Student: The target is a Bacteroidota peptidyl-prolyl cis-trans isomerase: MITTASGLQYKTLKEGTGDKAKSGDEVFIHETMSYRNDSLLFDSRTLPTPVKVLIGGNQAIKGVDEGLRGMQQGEIRKMIVPPALSKRSGNPTFPHPDSVLVYEVELIEIVK

The starting nanobody, numbered sequentially, is: QVQLQESGGGLVQAGGSLKLSCTASGLTFGIYAMGWFRQIARKKREFVASITSIGRVTNYLDSVKGRFIISRDDAKNTLYLQMNSLKPEDTAVYYCAANLLRLGGSPNEGDNYWGQGTQVTVSS

Co-folded model of the target and the binder:
């Protein structure tokens, strides 16, 4: 486990190859989101297509946006996101805002 | 376009029951977390209950635990709230909400889609 300055923790589960994703890149990913007790809250593989996200484009919660940076195509990364990195201002909460969220993210493709 | 339409509100005596429904269109219902919120005049909306699409993980406001039951029927694109043992303090406009949990939410999809609300009035 690597802990970043923001408090994000992550670990590479499967290495990728090629260019590293960076701010300004559009990427396609698959993701799961769980509580620490492994209760599954969301799985993007139930969607018809992978999730497209602009890194640095305010499209992902802060911890996931940070955790995507440096990922290579084919990489799978486990991310442990503390509540401070999952809050969105002014909103009633889905899921509970004070929970630690555990992500597994697969980088499918960096769009050229 | 996304539409959430609540129904099933009305006037009921204290101790009674109501079942609220919320029918969704313009979205793939089965991938959204769904919830109920309520609002008393001049107050902020209050979270009541939620249920995730995967895992069917539920959360409830403490004051409604054991009295309210959230459920969903994805084949009918419908969210339910069974409200039992109703009290006058449950009187409010009840709103259906939907949130796609991908990436923790998208700014363009907002944090929640909202219905127009249905009035529940509990008389003593």
């Amino acid at each position: 486990m690597i802990t970043t300055a923001s408090g994000l923790q992550y670990k590479t589960l499967k290495e990728g190859t090629g260019d590293k994703a960076k701010s300004g890149d559009e990427v396609f990913i698959h993701e799961t989101m769980s509580y620490r007790n492994d209760s599954l809250l969301f799985d993007s593989r139930t969607l018809p297509t992978p999730v497209k996200v602009l890194i640095g484009g305010n499209q992902a919660i802060k911890g996931v946006d940070e955790g995507l940076r440096g990922m290579q195509q084919g990489e799978i990364r486990k991310m442990i996101v503390p509540p401070a990195l999952s809050k969105r201002s002014g909103n009633p909460t889905f899921p509970h805002p004070d929970s630690v969220l555990v992500y597994e993210v697969e980088l499918i493709e960096i769009v050229k | 376009q996304v539409q959430l339409q609540e129904s099933g509100g009305g006037l009921v005596q204290a101790g009674g029951s109501l079942k609220l429904s919320c029918t969704a269109s313009g979205l793939t219902f089965g991938i959204y977390a769904m919830g109920w919120f309520r609002q008393i005049a001049r107050k902020k909306r209050e979270f009541v209950a939620s249920i995730t699409s995967i895992g069917r993980v539920t959360n409830y406001l403490d004051s409604v635990k054991g009295r309210f039951i959230i459920s969903r029927d994805d084949a009918k694109n419908t969210l339910y709230l069974q409200m039992n043992s109703l009290k006058p303090e449950d009187t409010a406009v009840y709103y259906c909400a939907a949130n796609l949990l991908r990436l923790g939410g998208s700014p363009n999809e907002g944090d929640n889609y909202w219905g127009q609300g249905t009035q529940v009035t509990v008389s003593s």

Tutor: All structures and binding effects here are computed predictions, not measurements.

Student: What does glutamine in place of the binder's Pro107 do?

Tutor: This CDR3 proline rests against target Asn58 and Gln59. The mutant is predicted to bind far better and becomes the reference. Glutamine only grazes target Arg88, Asn91 and Pro92, but the backbones of binder Leu103 and Gly105 gain hydrogen bonds to Arg88, and binder Asn59 meets target His96. Removing the rigid proline may let the loop settle.

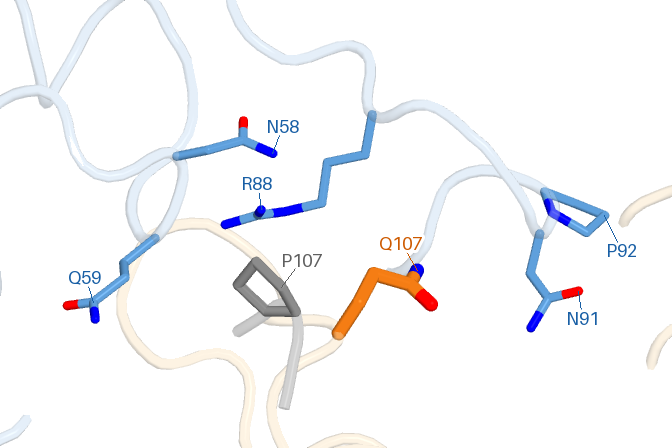
Glutamine (orange) in place of Pro107 (gray), with target Gln59, Arg88 and Asn91 in blue. Dashes in these pictures mark polar contacts in a single prediction; a bond that most other predictions lack is treated as absent in the text.

Student: And glutamate in place of Gly105, with leucine in place of Asn108?

Tutor: In CDR3, Gly105 bonds to target Arg88, while Asn108 brushes target Gln59. Predicted binding is far worse, so the reference stays. No reliable pose emerges, leaving the cause unclear.

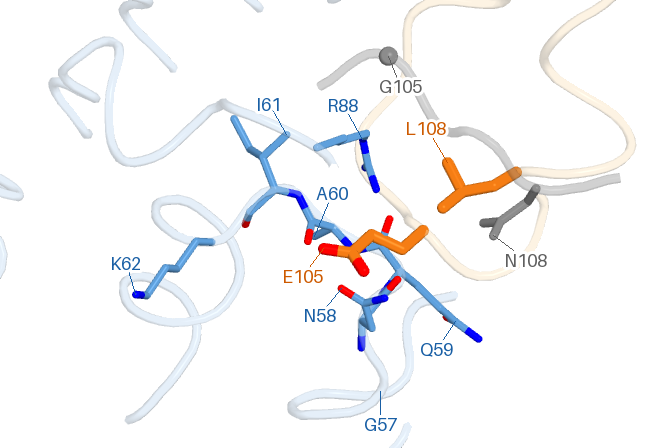
Binder edits Glu105 and Leu108, overlaid on the reference pose near target Gln59 and Arg88.

Student: What about asparagine in place of Gly35 and histidine in place of Leu103?

Tutor: Gly35 in CDR1 grazes target Phe94. Leu103 in CDR3 nestles among target Val51, Val53, Gln59 and Ala60, its backbone bonding to Glu31, Ile61 and Arg88. The pair is predicted to diminish binding sharply. The pose is uncertain, but polar histidine may suit that greasy pocket poorly.

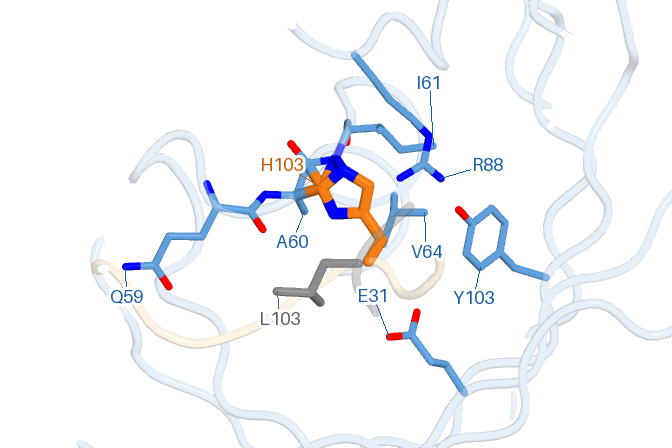
Histidine in place of Leu103, near target Glu31, Ala60 and Ile61.

Student: Tyrosine in place of Ala33, aspartate in place of Ser50 and leucine in place of Arg102?

Tutor: Ser50 in CDR2 touches target Phe94, as Ala33 in CDR1 faintly does. Arg102 in CDR3 lies against target Phe42 and Val51. This mutant is predicted to bind much worse. It has no dependable pose; crowding or charge beside Phe94 could contribute, but no edit is isolated.

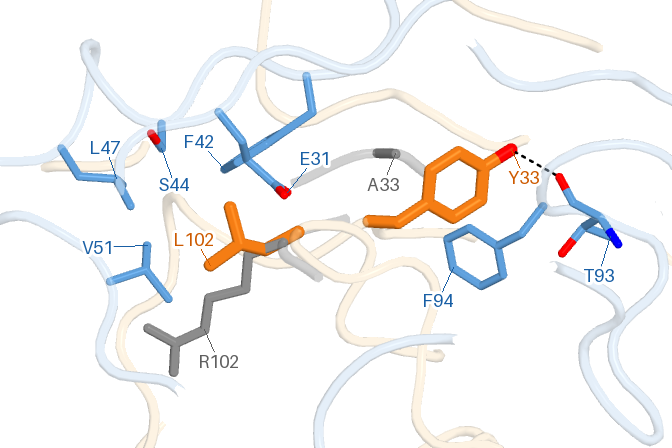
Binder edits Leu102 and Tyr33, with target Phe42, Val51 and Phe94.

Student: How about aspartate in place of Leu101, alanine in place of Leu103 and methionine in place of Gly105?

Tutor: Leu101 in CDR3 covers target Met33, Phe42 and Phe94, Leu103 fills its pocket, and Gly105 bonds to target Arg88. Together the edits are predicted to diminish binding greatly. New contacts are uncertain, though losing both leucines plausibly strips away hydrophobic packing.

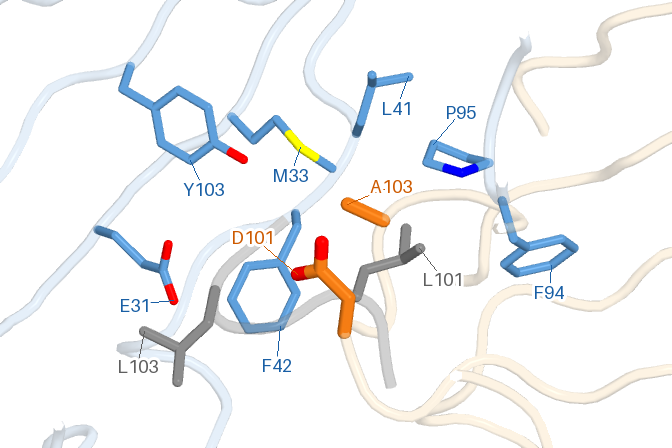
Binder edits Ala103 and Asp101, overlaid on the reference pose near target Met33, Phe42 and Phe94.

Student: Asparagine in place of Gly55, alanine in place of Ser106 and leucine in place of Asn112?

Tutor: Gly55 in CDR2 and Asn112 in CDR3 have no lasting contacts, while Ser106 skims target Arg88. The mutant is predicted to bind better and becomes the reference. Asn55 hydrogen-bonds to the backbone of target Leu40, Ala106 meets target Ala60, and Leu112 finds no steady partner. Binder Asn108 also bonds to target Gln59, though binder Val57 loses target Tyr35 and Ser39. The added bonds may explain the gain, but no single edit can take credit.

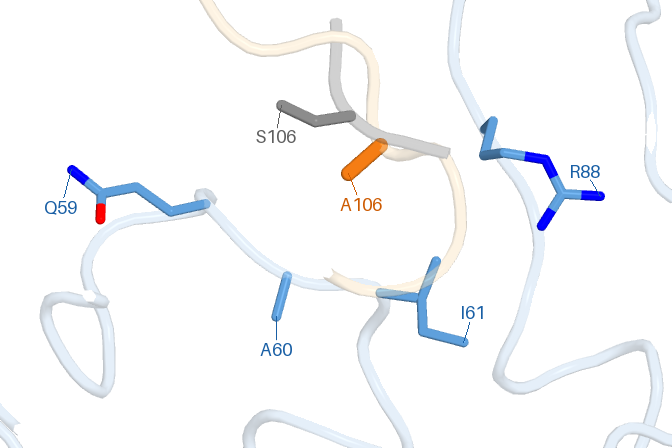
Alanine in place of Ser106, near target Ala60 and Arg88.

Student: What does isoleucine in place of Val57 do?

Tutor: Val57 in CDR2 leans on target Leu41. Predicted binding is about unchanged, so the reference keeps valine. Isoleucine touches the same leucine, apparently adding little.

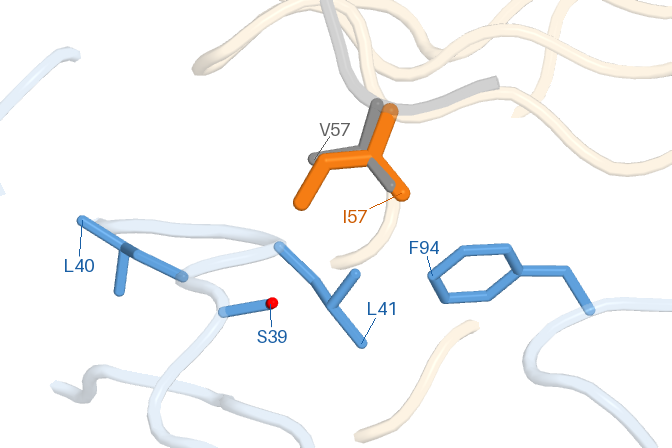
Isoleucine in place of Val57, near target Ser39 and Leu41.

Student: And tyrosine in place of Gly104?

Tutor: This CDR3 glycine's backbone bonds to target Arg88 and Tyr103. The edit is predicted to diminish binding severely. Tyrosine loses those bonds and merely grazes target Gln59, Ala60, Ile61 and Arg88, suggesting that the loop cannot seat a bulky ring here.

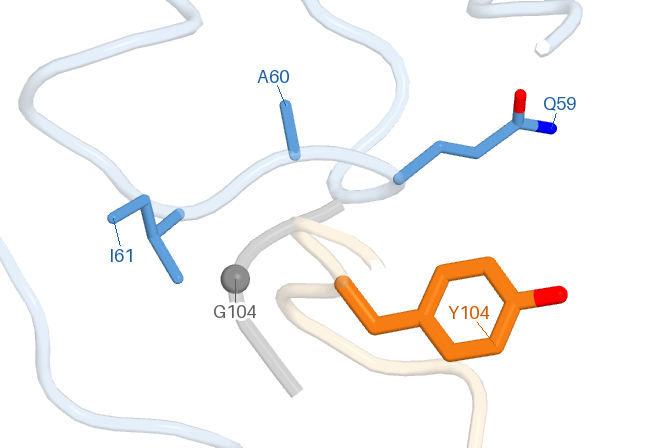
Tyrosine in place of Gly104, with the reference overlaid on the new pose near target Gln59, Ala60 and Ile61.

Student: Isoleucine in place of Thr52, with phenylalanine in place of Asn55?

Tutor: In CDR2, Thr52 lightly touches target Leu41, and Asn55 bonds to target Leu40. This mutant is predicted to bind worse. Both new side chains meet Leu41, and Phe55 also reaches target Leu40 and Phe42. However, the hydrogen bond disappears and binder Ile54 loses its packing, perhaps displaced by its larger neighbors.

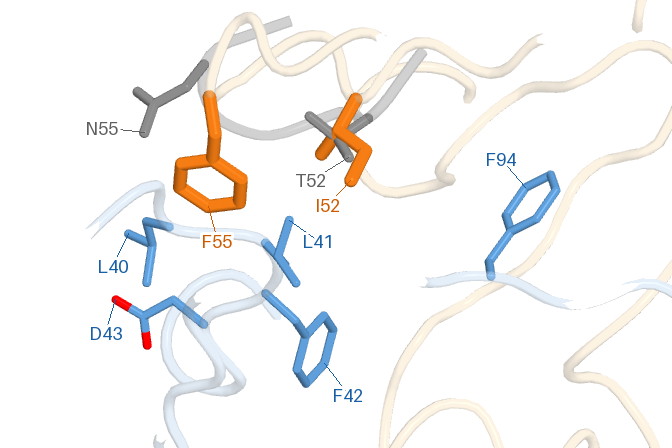
Binder edits Phe55 and Ile52, near target Leu40, Leu41 and Phe42.

Student: What about glutamine in place of Leu103?

Tutor: Leucine occupies the pocket by target Val51 and Val53. With glutamine, predicted binding is far worse. It hydrogen-bonds to target Glu31 and the Ile61 backbone and touches Ile29 and Val64, but leaves Val51 and Val53. Polar bonds apparently cannot repay the lost hydrophobic fit.

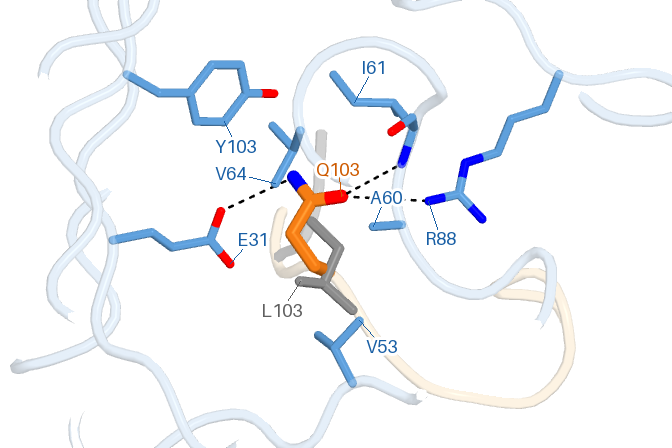
Glutamine in place of Leu103, near target Glu31, Val53 and Ile61.

Student: Isoleucine in place of Val57, with serine in place of Ala106?

Tutor: Valine contacts target Leu41, and alanine contacts target Ala60. The pair is predicted to boost binding, giving a new reference. Ile57 spans target Tyr35, Ser39 and Leu41, while the restored serine's backbone bonds to target Asn91. Since isoleucine alone makes little difference, the gain probably comes from serine or from the combination.

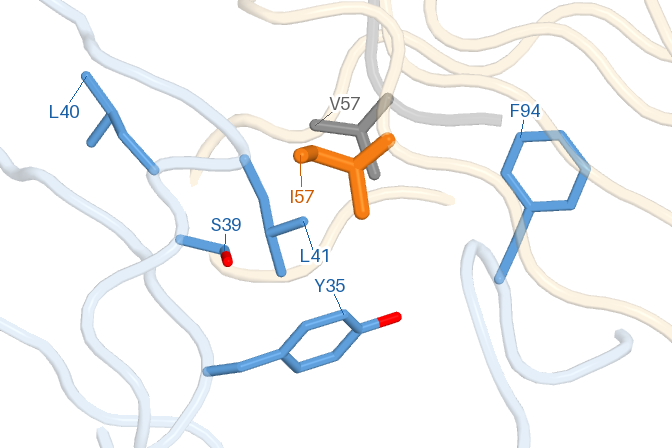
Isoleucine in place of Val57, near target Tyr35, Ser39 and Leu41.

Student: Aspartate in place of Ile57, tyrosine in place of Arg102 and tryptophan in place of Leu103?

Tutor: Ile57 holds the patch around target Leu41, Arg102 lies on target Phe42 and Val51, and Leu103 fills its pocket. Binding is predicted to be much worse. Without a trustworthy pose, an overfilled pocket is only one possible cause.

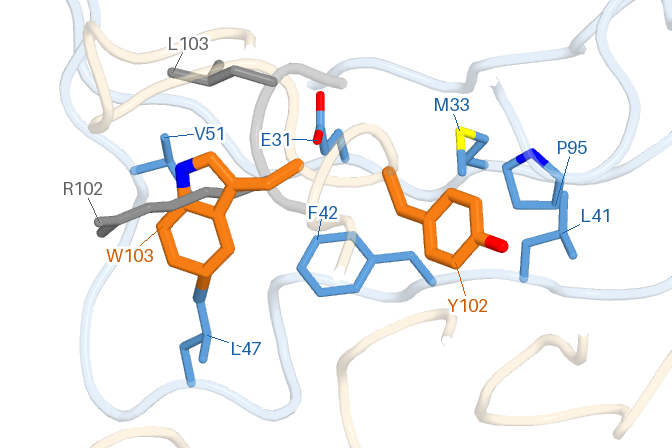
Binder edits Trp103 and Tyr102, with target Glu31, Phe42 and Val51.

Student: And glutamate in place of Leu103?

Tutor: Leucine sits against target Val51, Val53 and Ala60, close to Glu31. This edit is predicted to diminish binding drastically. No clear pose results, but burying a negative charge beside another is probably costly.

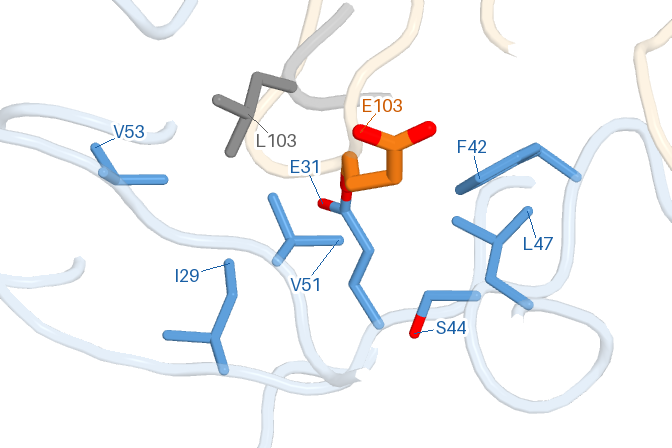
Glutamate in place of Leu103, with target Glu31, Val51 and Val53.

Student: Methionine in place of Ile54, with tyrosine in place of Arg102?

Tutor: Ile54 in CDR2 touches target Leu40, Phe42 and Asp43; Arg102 touches target Phe42 and Val51. The mutant is predicted to bind far worse. Both positions keep their partners and methionine adds target Thr46, so local contacts don't explain it. Bonds lost elsewhere, to target Asn91 and Gln59, may matter.

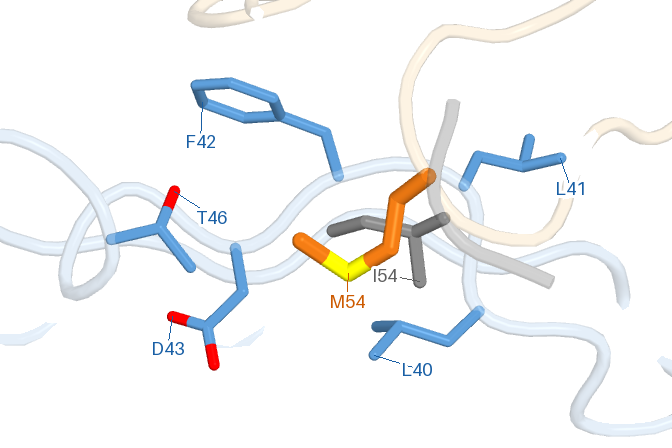
Methionine in place of Ile54, near target Leu40, Phe42 and Thr46.

Student: Glutamate in place of Leu101, histidine in place of Arg102 and isoleucine in place of Gly105?

Tutor: Leu101 and Arg102 share target Phe42, and Gly105 bonds to target Arg88. Predicted binding diminishes steeply. The pose is unresolved; charge on a hydrophobic patch or crowding in the loop could be responsible.

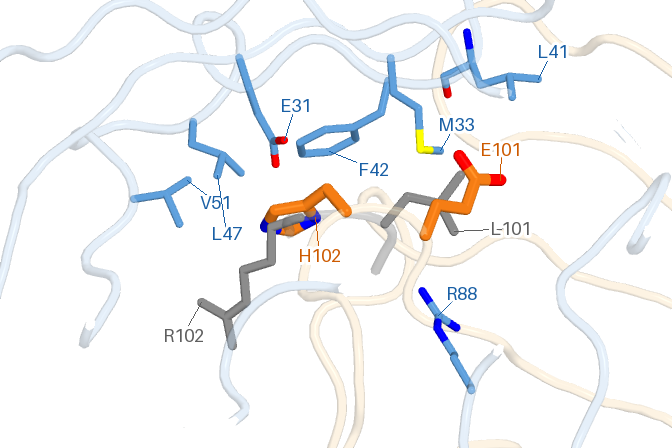
Binder edits Glu101 and His102, with target Met33, Phe42 and Val51.

Student: What does alanine in place of Gly105 do?

Tutor: Glycine's backbone bonds to target Arg88. The mutant is predicted to bind far worse. Alanine loses that bond and only brushes target Arg88 and Phe94. Even a methyl group seems to disturb the loop's fit.

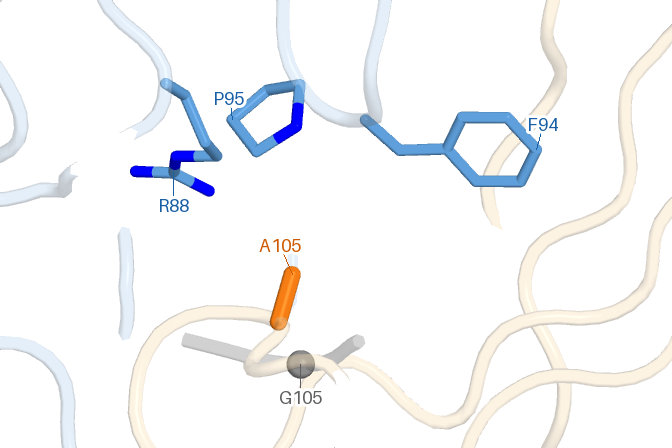
Alanine in place of Gly105, near target Arg88 and Phe94.

Student: Which design comes out best?

Tutor: The reference carrying Asn55, Ile57, Gln107 and Leu112, which is predicted to bind far better than the start, with a confidently modelled interface: QVQLQESGGGLVQAGGSLKLSCTASGLTFGIYAMGWFRQIARKKREFVASITSINRITNYLDSVKGRFIISRDDAKNTLYLQMNSLKPEDTAVYYCAANLLRLGGSQNEGDLYWGQGTQVTVSS

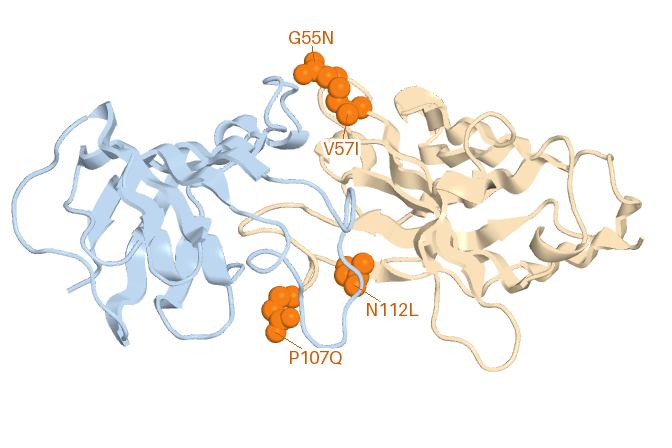
The final complex, with the target pale blue, the binder pale orange and changed side chains as orange spheres.

Student: So what does this target want from a binder?

Tutor: The predictions favor a CDR3 with leucine at 103 in the pocket by target Val51 and Val53, glycines at 104 and 105 near target Arg88, and glutamine over proline at 107. Binder Leu101 and Arg102 cover target Phe42 and look worth keeping, though neither is edited alone.

In CDR2, they favor hydrophobic Ile54 and Ile57 along target Ser39 to Asp43, with Asn55 bonding to that backbone and Ser106 accompanying them in CDR3, although this evidence comes from combined edits. They argue against polar or charged residues at binder 103, added side chains at 104 or 105, and enlarging 52 and 55 together.